# Shaping a minibinder against bacterial SCO1/2

The target is the bacterial protein SCO1/2.

Target sequence: MNKREFIKSATAASLGAVVLGAMPSISTAGERSHSFKSSSRDERRKKSFPNVPLVTHEGETVRFYDDLIKDKTVLINFMYARCADICPGMTANLKRVQKELGERVGRDIFMYSITLEPEYDTPAALKAYAELFRVRAGWKFLTGRKSDIELLRRQLGFTFSDPALDQDKTQHIGVVKYGIEPLERWGTCPALGNPKYIAEYIYWMEPSGQRPKLSEMMG

Starting binder: MYYYYKEYEYTYEDEDGVFYFTLPFIGNDDDDDEDDILFAYVYDENGDKHLFVFVDNELRKNKR

The two are predicted to dock like this:
């Protein structure tokens, strides 16, 4: 009986090798029978969500993937506090989205606004901006090193192939990237879209049975 | 009674000066959202632009 328990332990330890034992070496390299699958997943996801350090408008240092993205439902946009015209309207609309999502924001849905002007947008400047709009808990405004923020912008897909457009900060404003990281479900929408629809895009991404009904719009 | 239109006059004074402006408000009683958010840029006497935000039934000014 102890021999069968040893075999079970050995089999369990080599569970990923069940396929490996019959495979060529290239199949072994291609088969993910590794017991380190969760670690490999994190490294793969950090390619799309670089784990750069950022500082919140409340002065807290965080790591982008590990602290803000991993295992979370999130909405992400870019902004800067000196942005005339589009940014105040966008921030106001995202506040309406925060209200539509309700108490889930700060519990299991998180909102992140990343500055494109870290050289002017200190944590204190972002805090004043957030307070101007009375943003609630669960929505963080983020600054950091310019190079890190530029890496985030590119890897999150806020890019244009035309370099003149890509270098224009105003071209990267007005879009929300949203999604459920553990499910690898991601989408984008206009930040100035109807706040109820933006909230519904999140709900539609959630597993079946959590999708709200699209009955009608009262109003 | 679905939509109503109002104009509100504001006088605001701080270290940057005295500001006079009007914000139009379009409301809907059935869609009652007490957190309507409005904003405007208002120029001071020196031509400098200031951002005002109306939120939570309160007028707020960007301090920069």
């Amino acid at each position: 009986m102890n021999k069968r328990e040893f075999i079970k332990s050995a089999t369990a330890a080599s569970l990923g090798a069940v396929v490996l034992g019959a495979m060529p070496s290239i199949s072994t390299a291609g088969e993910r029978s590794h017991s380190f699958k969760s670690s490999s997943r994190d490294e793969r996801r950090k390619k799309s969500f670089p784990n750069v350090p950022l500082v919140t408008h409340e002065g807290e240092t965080v790591r982008f993937y590990d602290d803000l993205i991993k295992d979370k439902t999130v909405l992400i946009n870019f902004m800067y506090a000196r942005c005339a015209d589009i940014c105040p309207g966008m921030t106001a609309n995202l506040k309406r989205v925060q209200k539509e999502l309700g108490e889930r924001v700060g519990r299991d849905i998180f909102m992140y606004s990343i500055t494109l002007e870290p050289e002017y947008d200190t944590p204190a400047a972002l805090k004043a901006y957030a307070e101007l709009f009375r943003v609630r808990a669960g929505w963080k405004f983020l600054t950091g090193r310019k190079s890190d923020i530029e890496l985030l912008r590119r890897q999150l897909g806020f890019t244009f192939s035309d370099p003149a457009l890509d270098q224009d900060k105003t071209q990267h404003i007005g879009v929300v990237k949203y999604g459920i990281e553990p499910l690898e479900r991601w989408g984008t929408c206009p930040a100035l879209g109807n706040p109820k629809y933006i909230a519904e895009y999140i709900y539609w991404m959630e597993p079946s049975g959590q999708r709200p009904k699209l009955s009608e719009m009262m109003g | 009674m679905y939509y109503y239109y109002k104009e509100y006059e504001y006088t605001y004074e701080d270290e940057d000066g005295v500001f006079y402006f009007t914000l139009p408000f379009i409301g809907n009683d059935d869609d009652d959202d007490e957190d309507d958010i409005l904003f405007a840029y208002v120029y001071d006497e020196n031509g400098d632009k200031h951002l005002f935000v109306f939120v939570d039934n309160e007028l707020r000014k960007n301090k920069r």

All structures and binding effects described here are computed predictions, not measurements.

## 1. What does Phe39→Tyr/Asp56→Glu/Asn62→Leu do?

The starting binder cannot be placed reliably on the target, so these residues have no contacts to compare.

Prediction: The design ranks higher and becomes the parent sequence. Tyr39, on the third strand, rests against target Pro88 and Gly89. In the loops, Glu56 forms salt bridges with target Lys95, Arg134 and Arg136, while Leu62 meets target Ala128 and Leu132. Charge pairing and hydrophobic contact may both contribute, but no substitution is tested alone.

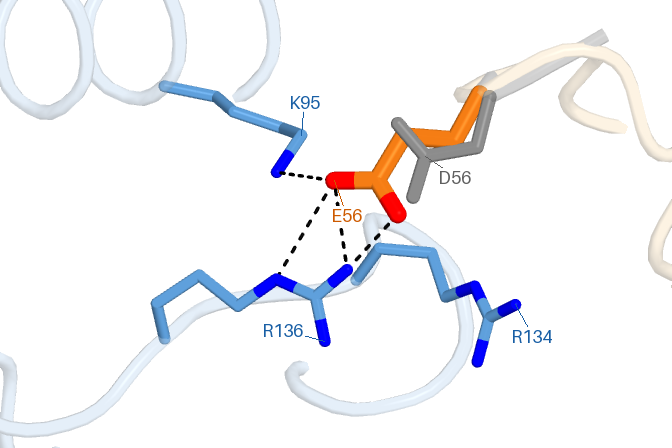
Asp56→Glu, with the old side chain gray, the new one orange, and target Lys95, Arg134 and Arg136 blue. Each close-up shows one of several predicted models, with close polar atoms joined by dashes; the text counts only contacts that most of the models share.

## 2. How does Phe21→Val/Tyr41→Phe/Lys63→Pro fare?

Tyr41, on the third strand, touches target Ala84 and Pro88 and hydrogen-bonds to the backbone of Cys83 and Ala84. Phe21 and Lys63 make no consistent contact.

Prediction: These substitutions are expected to help and are kept. Phe41 retains the packing without the hydrogen bonds, suggesting that the ring matters more than the hydroxyl. Pro63 grazes target Ala128, and Val21 stays off the interface.

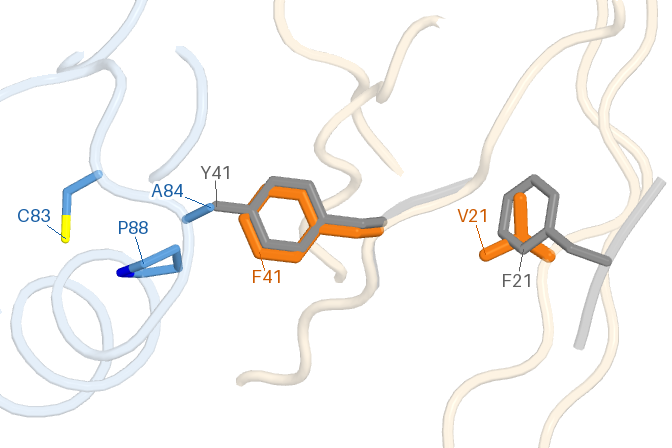
Tyr41→Phe and Phe21→Val, shown with target Cys83, Ala84 and Pro88.

## 3. What follows from Asp36→Leu/Ile37→Val?

Loop residue Ile37 lies against target Ala92, Lys95 and Arg96, and its backbone hydrogen-bonds to Arg96. Asp36 has no regular partner.

Prediction: The design comes out ahead and is carried forward. Val37 touches the same residues without that hydrogen bond, and Leu36 gains no partner. Elsewhere, Tyr39 and Arg60 gain hydrogen bonds to the target backbone at Asp85 and Leu132, respectively, although Asp35 nears the like-charged target Glu100. A subtly better overall fit may explain the gain.

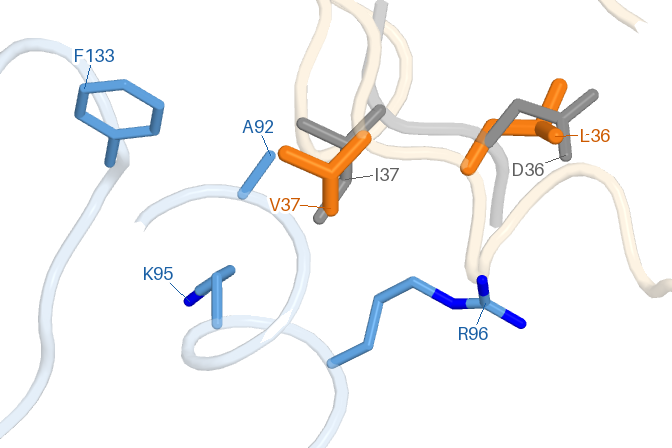
Ile37→Val and Asp36→Leu, with target Ala92, Lys95, Arg96 and Phe133.

## 4. What about Glu34→Val/Val37→Arg/Val53→Met?

The backbone of Glu34 hydrogen-bonds to target Lys99, and Val37 sits against the same helix. Val53, on the fourth strand, contacts target Leu132 and Phe133.

Prediction: The design ranks far lower and is dropped. No reliable complex emerges. Arg37 would bring positive charge beside target Lys95 and Arg96, and the longer Met53 may crowd its hydrophobic site.

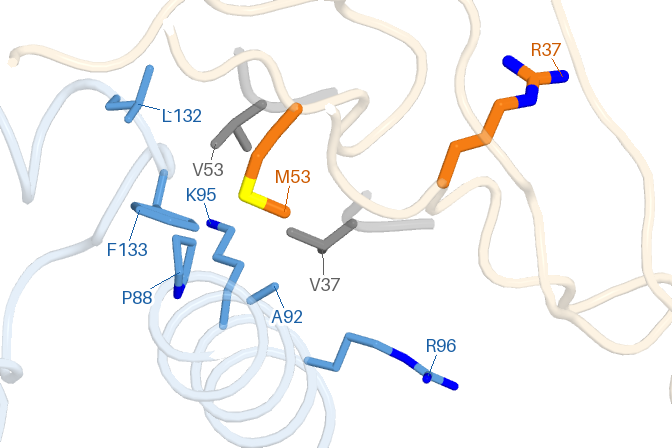
Val37→Arg and Val53→Met overlaid on the parent's pose, with target Pro88, Ala92, Lys95, Arg96, Leu132 and Phe133.

## 5. What is the effect of Pro24→Asp/Asp31→Glu?

Pro24, on the second strand, has no lasting target contact, while loop residue Asp31 just brushes target Arg96.

Prediction: The ranking is about level, so the parent sequence stays. Glu31 forms a salt bridge with target Arg96, Asp24 remains unengaged, and the binder shifts position. The new charge pair brings no evident net benefit.

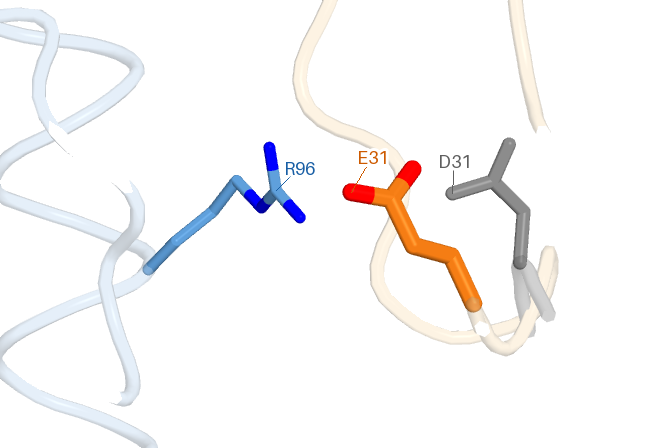
Asp31→Glu beside target Arg96.

## 6. How does Glu34→Met/Asp35→Glu/Leu51→Pro compare?

Glu34 and Asp35 both engage target Lys99, through a backbone hydrogen bond and a salt bridge, respectively. Leu51, on the fourth strand, touches target Pro88 and Leu132.

Prediction: By the model, this design is much less likely to bind, and it is set aside. Its placement becomes uncertain. Proline is a plausible cause, since it lacks the backbone hydrogen used in strand pairing, though the loop substitutions could also matter.

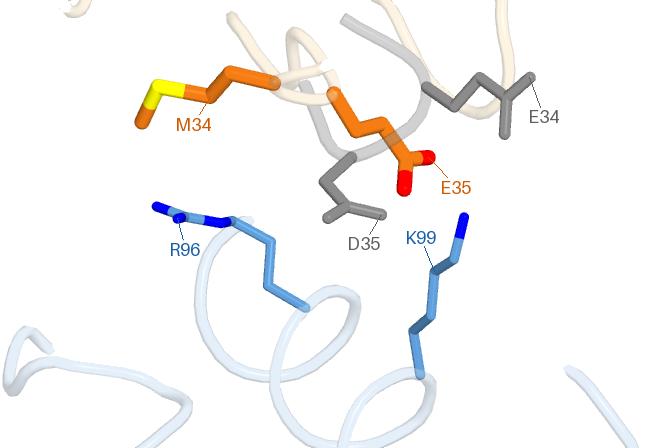
Asp35→Glu and Glu34→Met overlaid on the parent's pose, with target Arg96 and Lys99.

## 7. What happens with Val53→Leu/Arg60→Trp/Leu62→Val?

All three binder residues touch target Leu132. Arg60, on the fifth strand, also hydrogen-bonds to the target backbone at Glu131 and Leu132, while Leu62 reaches target Ala128 and Tyr129.

Prediction: The effect is strongly negative, and the parent sequence stands. The model finds no convincing arrangement. Tryptophan probably cannot reproduce arginine's hydrogen bonds, and resizing both aliphatic side chains may spoil the fit.

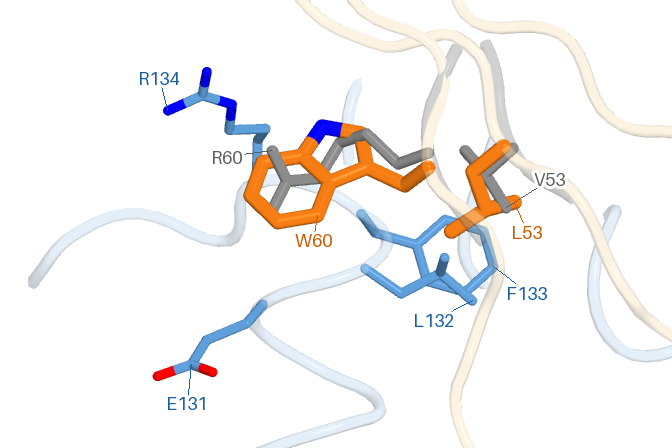
Arg60→Trp and Val53→Leu overlaid on the parent's pose, with target Glu131, Leu132, Phe133 and Arg134.

## 8. Where does Asp35→Trp/Tyr39→Glu/Val55→Asp rank?

Asp35 pairs with target Lys99, and Tyr39 covers target Pro88 and Gly89. Val55, on the fourth strand, nestles against target Lys95, Phe133 and Arg134.

Prediction: It comes out far behind and is discarded. No dependable binding mode remains. Losing a salt bridge while putting charges at two packing positions is the likely cost.

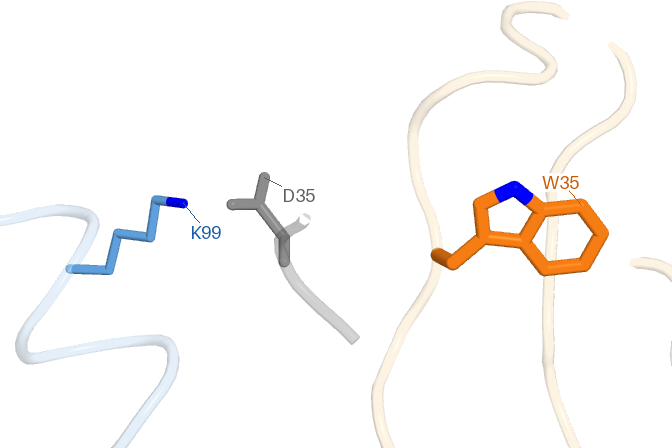
Asp35→Trp overlaid on the parent's pose, with target Lys99.

## 9. What does Tyr20→Glu/Tyr43→Pro/Glu56→Asp change?

Neither strand tyrosine consistently touches the target. Glu56 pairs with target Lys95, Arg134 and Arg136.

Prediction: The substitutions are expected to hurt greatly and are not kept. Asp56 bridges only to target Arg134, the binder moves, and Val55 loses contact with target Lys95. Aspartate may be too short to span the basic cluster, and Pro43 may also distort its strand.

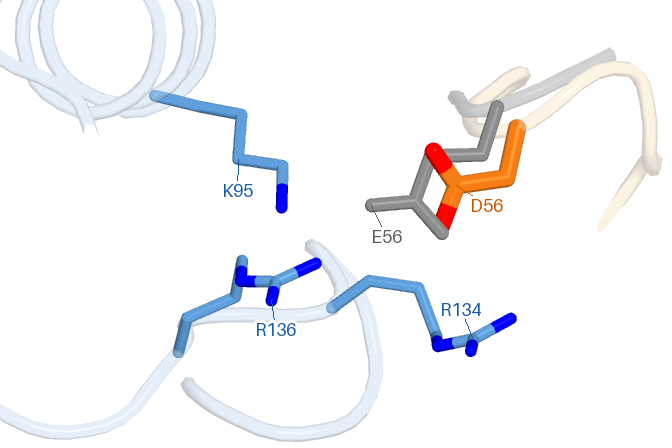
Glu56→Asp with target Lys95, Arg134 and Arg136.

## 10. How does Met1→Gln/Asp31→Glu fare?

Met1 lies outside the interface, and Asp31 only skims target Arg96.

Prediction: The effect is roughly neutral, leaving the parent sequence in place. Gln1 finds no steady partner, and Glu31 again pairs with target Arg96. As in design 5, the attraction may be offset by the cost of shedding water from the charges.

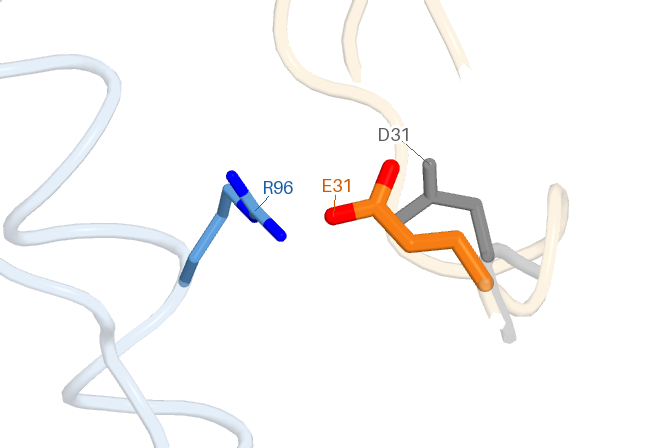
Asp31→Glu next to target Arg96.

## 11. What comes of Asp29→Glu/Asp31→Ile/Phe54→Leu?

Asp31 has its glancing contact with target Arg96. Neither Asp29, in the same loop, nor Phe54, on the fourth strand, steadily engages the target.

Prediction: The design ranks higher and becomes the parent sequence. Glu29 hydrogen-bonds to target Asn194, Ile31 leans on target Arg96, and Leu54 stays out of contact. Asp35 also no longer sits close to target Glu100. Isoleucine may suit the aliphatic stem of arginine, but the substitutions' shares cannot be separated.

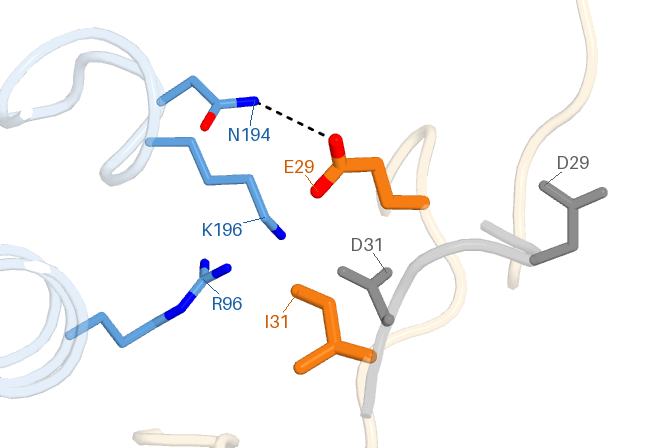
Asp31→Ile and Asp29→Glu, with target Arg96, Asn194 and Lys196.

## 12. What about Ile31→Gln/Lys49→Leu/Leu62→Ser?

Ile31 rests on target Arg96, Lys49 on the fourth strand grazes target Ala84, and Leu62 covers target Ala128, Tyr129 and Leu132.

Prediction: The design falls far behind and is dropped. Ser62 keeps only a faint touch on target Leu132, Gln31 scarcely reaches target Arg96, and Leu49 still grazes target Ala84. Tyr39 also loses its packing against target Asp85. Lost hydrophobic contact is the probable reason.

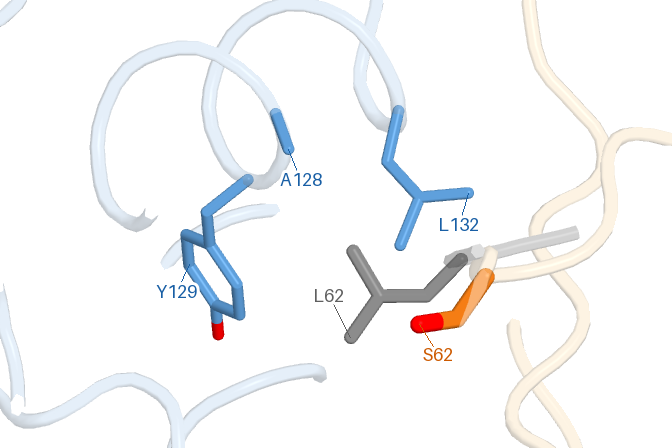
Leu62→Ser with target Ala128, Tyr129 and Leu132.

## 13. How does Glu34→Trp/Val53→Phe/Arg60→Lys compare?

Glu34 now only brushes target Lys99. Val53 contacts target Leu132 and Phe133, while Arg60 hydrogen-bonds to the backbone of target Glu131 and lies along Leu132 and Arg134.

Prediction: Binding is much less likely by the model, so the parent sequence stays. The binder has no trustworthy placement. Phenylalanine may be too bulky at position 53, and lysine may not match arginine's hydrogen-bonding geometry.

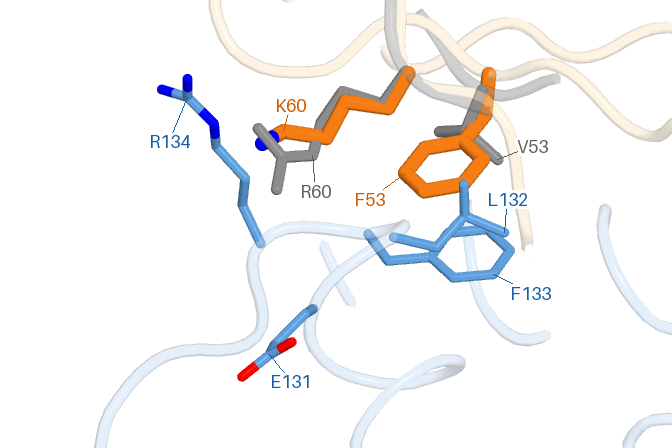
Arg60→Lys and Val53→Phe overlaid on the parent's pose, with target Glu131, Leu132, Phe133 and Arg134.

## 14. What does Tyr39→Arg/Phe41→Tyr/Leu62→Phe do?

Tyr39 and Phe41 both press against target Asp85 and Pro88, and Leu62 occupies the patch around target Tyr129.

Prediction: The design ranks far lower and is not retained. No credible complex is found. Tyr41 is accommodated in design 1, so suspicion falls more on the lost ring at position 39 or the added bulk at 62.

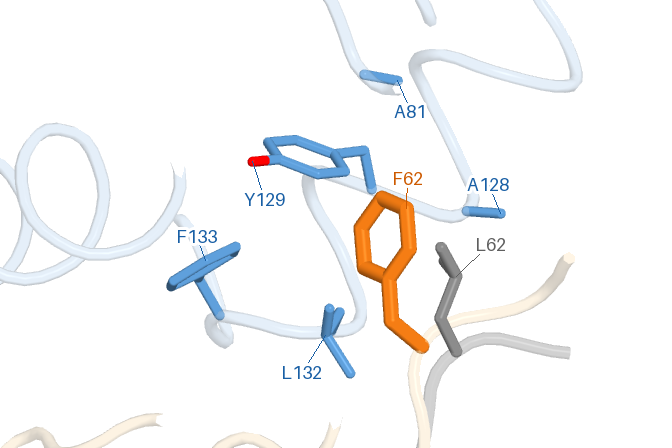
Leu62→Phe overlaid on the parent's pose, with target Ala81, Ala128, Tyr129, Leu132 and Phe133.

## 15. What happens with Asp35→Glu/Val55→Arg/Lys61→Tyr?

Asp35 pairs with target Lys99, and Val55 sits among target Lys95, Phe133 and Arg134. Lys61, on the fifth strand, lightly touches target Leu132.

Prediction: The effect is sharply negative, and the substitutions are left out. The model cannot settle on a placement. Arg55 would push a long, positive side chain into already positive surroundings, which may explain the drop.

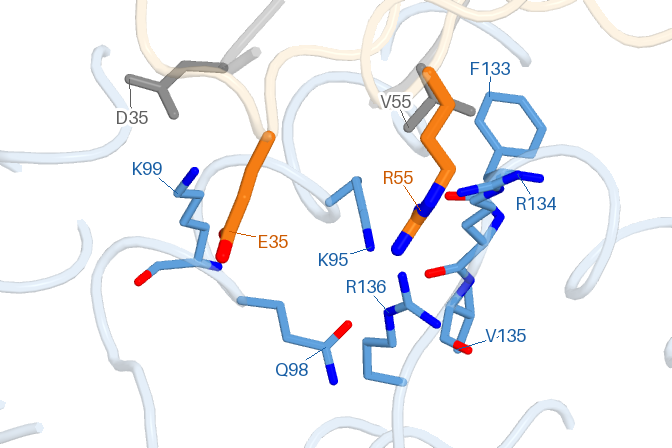
Val55→Arg and Asp35→Glu overlaid on the parent's pose, with target residues including Lys95, Lys99, Phe133, Arg134 and Arg136.

## What this target wants from a binder

Design 11 is the best overall. It also carries the substitutions of designs 1, 2 and 3, and it ranks far above the start, with a confidently predicted interface.

Final binder: MYYYYKEYEYTYEDEDGVFYVTLPFIGNEDIDDEDLVLYAFVYDENGDKHLFVLVENELRKLPR

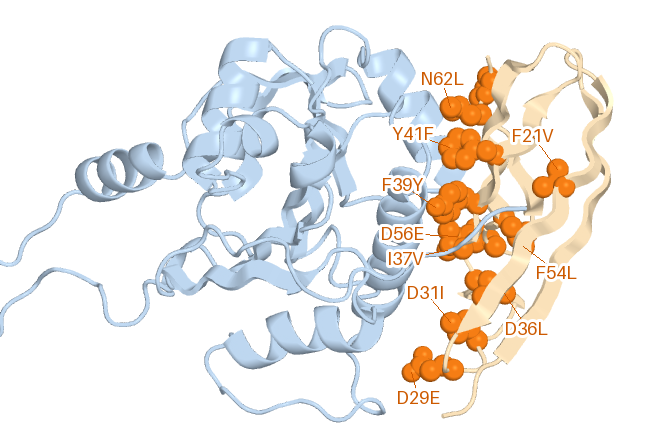
The final complex, with the target pale blue, the binder pale orange, and side chains that differ from the start as orange spheres.

The predictions favor a closely fitted, largely hydrophobic center. Aromatic Tyr39 and Phe41 cover the region around target Pro88, while aliphatic Leu51, Val53, Val55 and Leu62 gather around target Leu132 and Phe133. Val37 and Ile31 add nonpolar contact at target Arg96.

Around that center, they favor acids facing the target's basic residues: Glu56 for target Lys95, Arg134 and Arg136, Glu58 for target Arg134, and Asp35 for target Lys99. Arg60 and Glu29 supply hydrogen bonds. An extra salt bridge is no guarantee of a gain, as Glu31 illustrates.

The predictions disfavor designs with charges at binder positions 37, 39 or 55, larger residues at 53, prolines at strand positions 43 or 51, a shorter acid at 56, or replacements for Asp35, Arg60 or Leu62. Each of these comes with other substitutions, so the individual warnings remain inferences.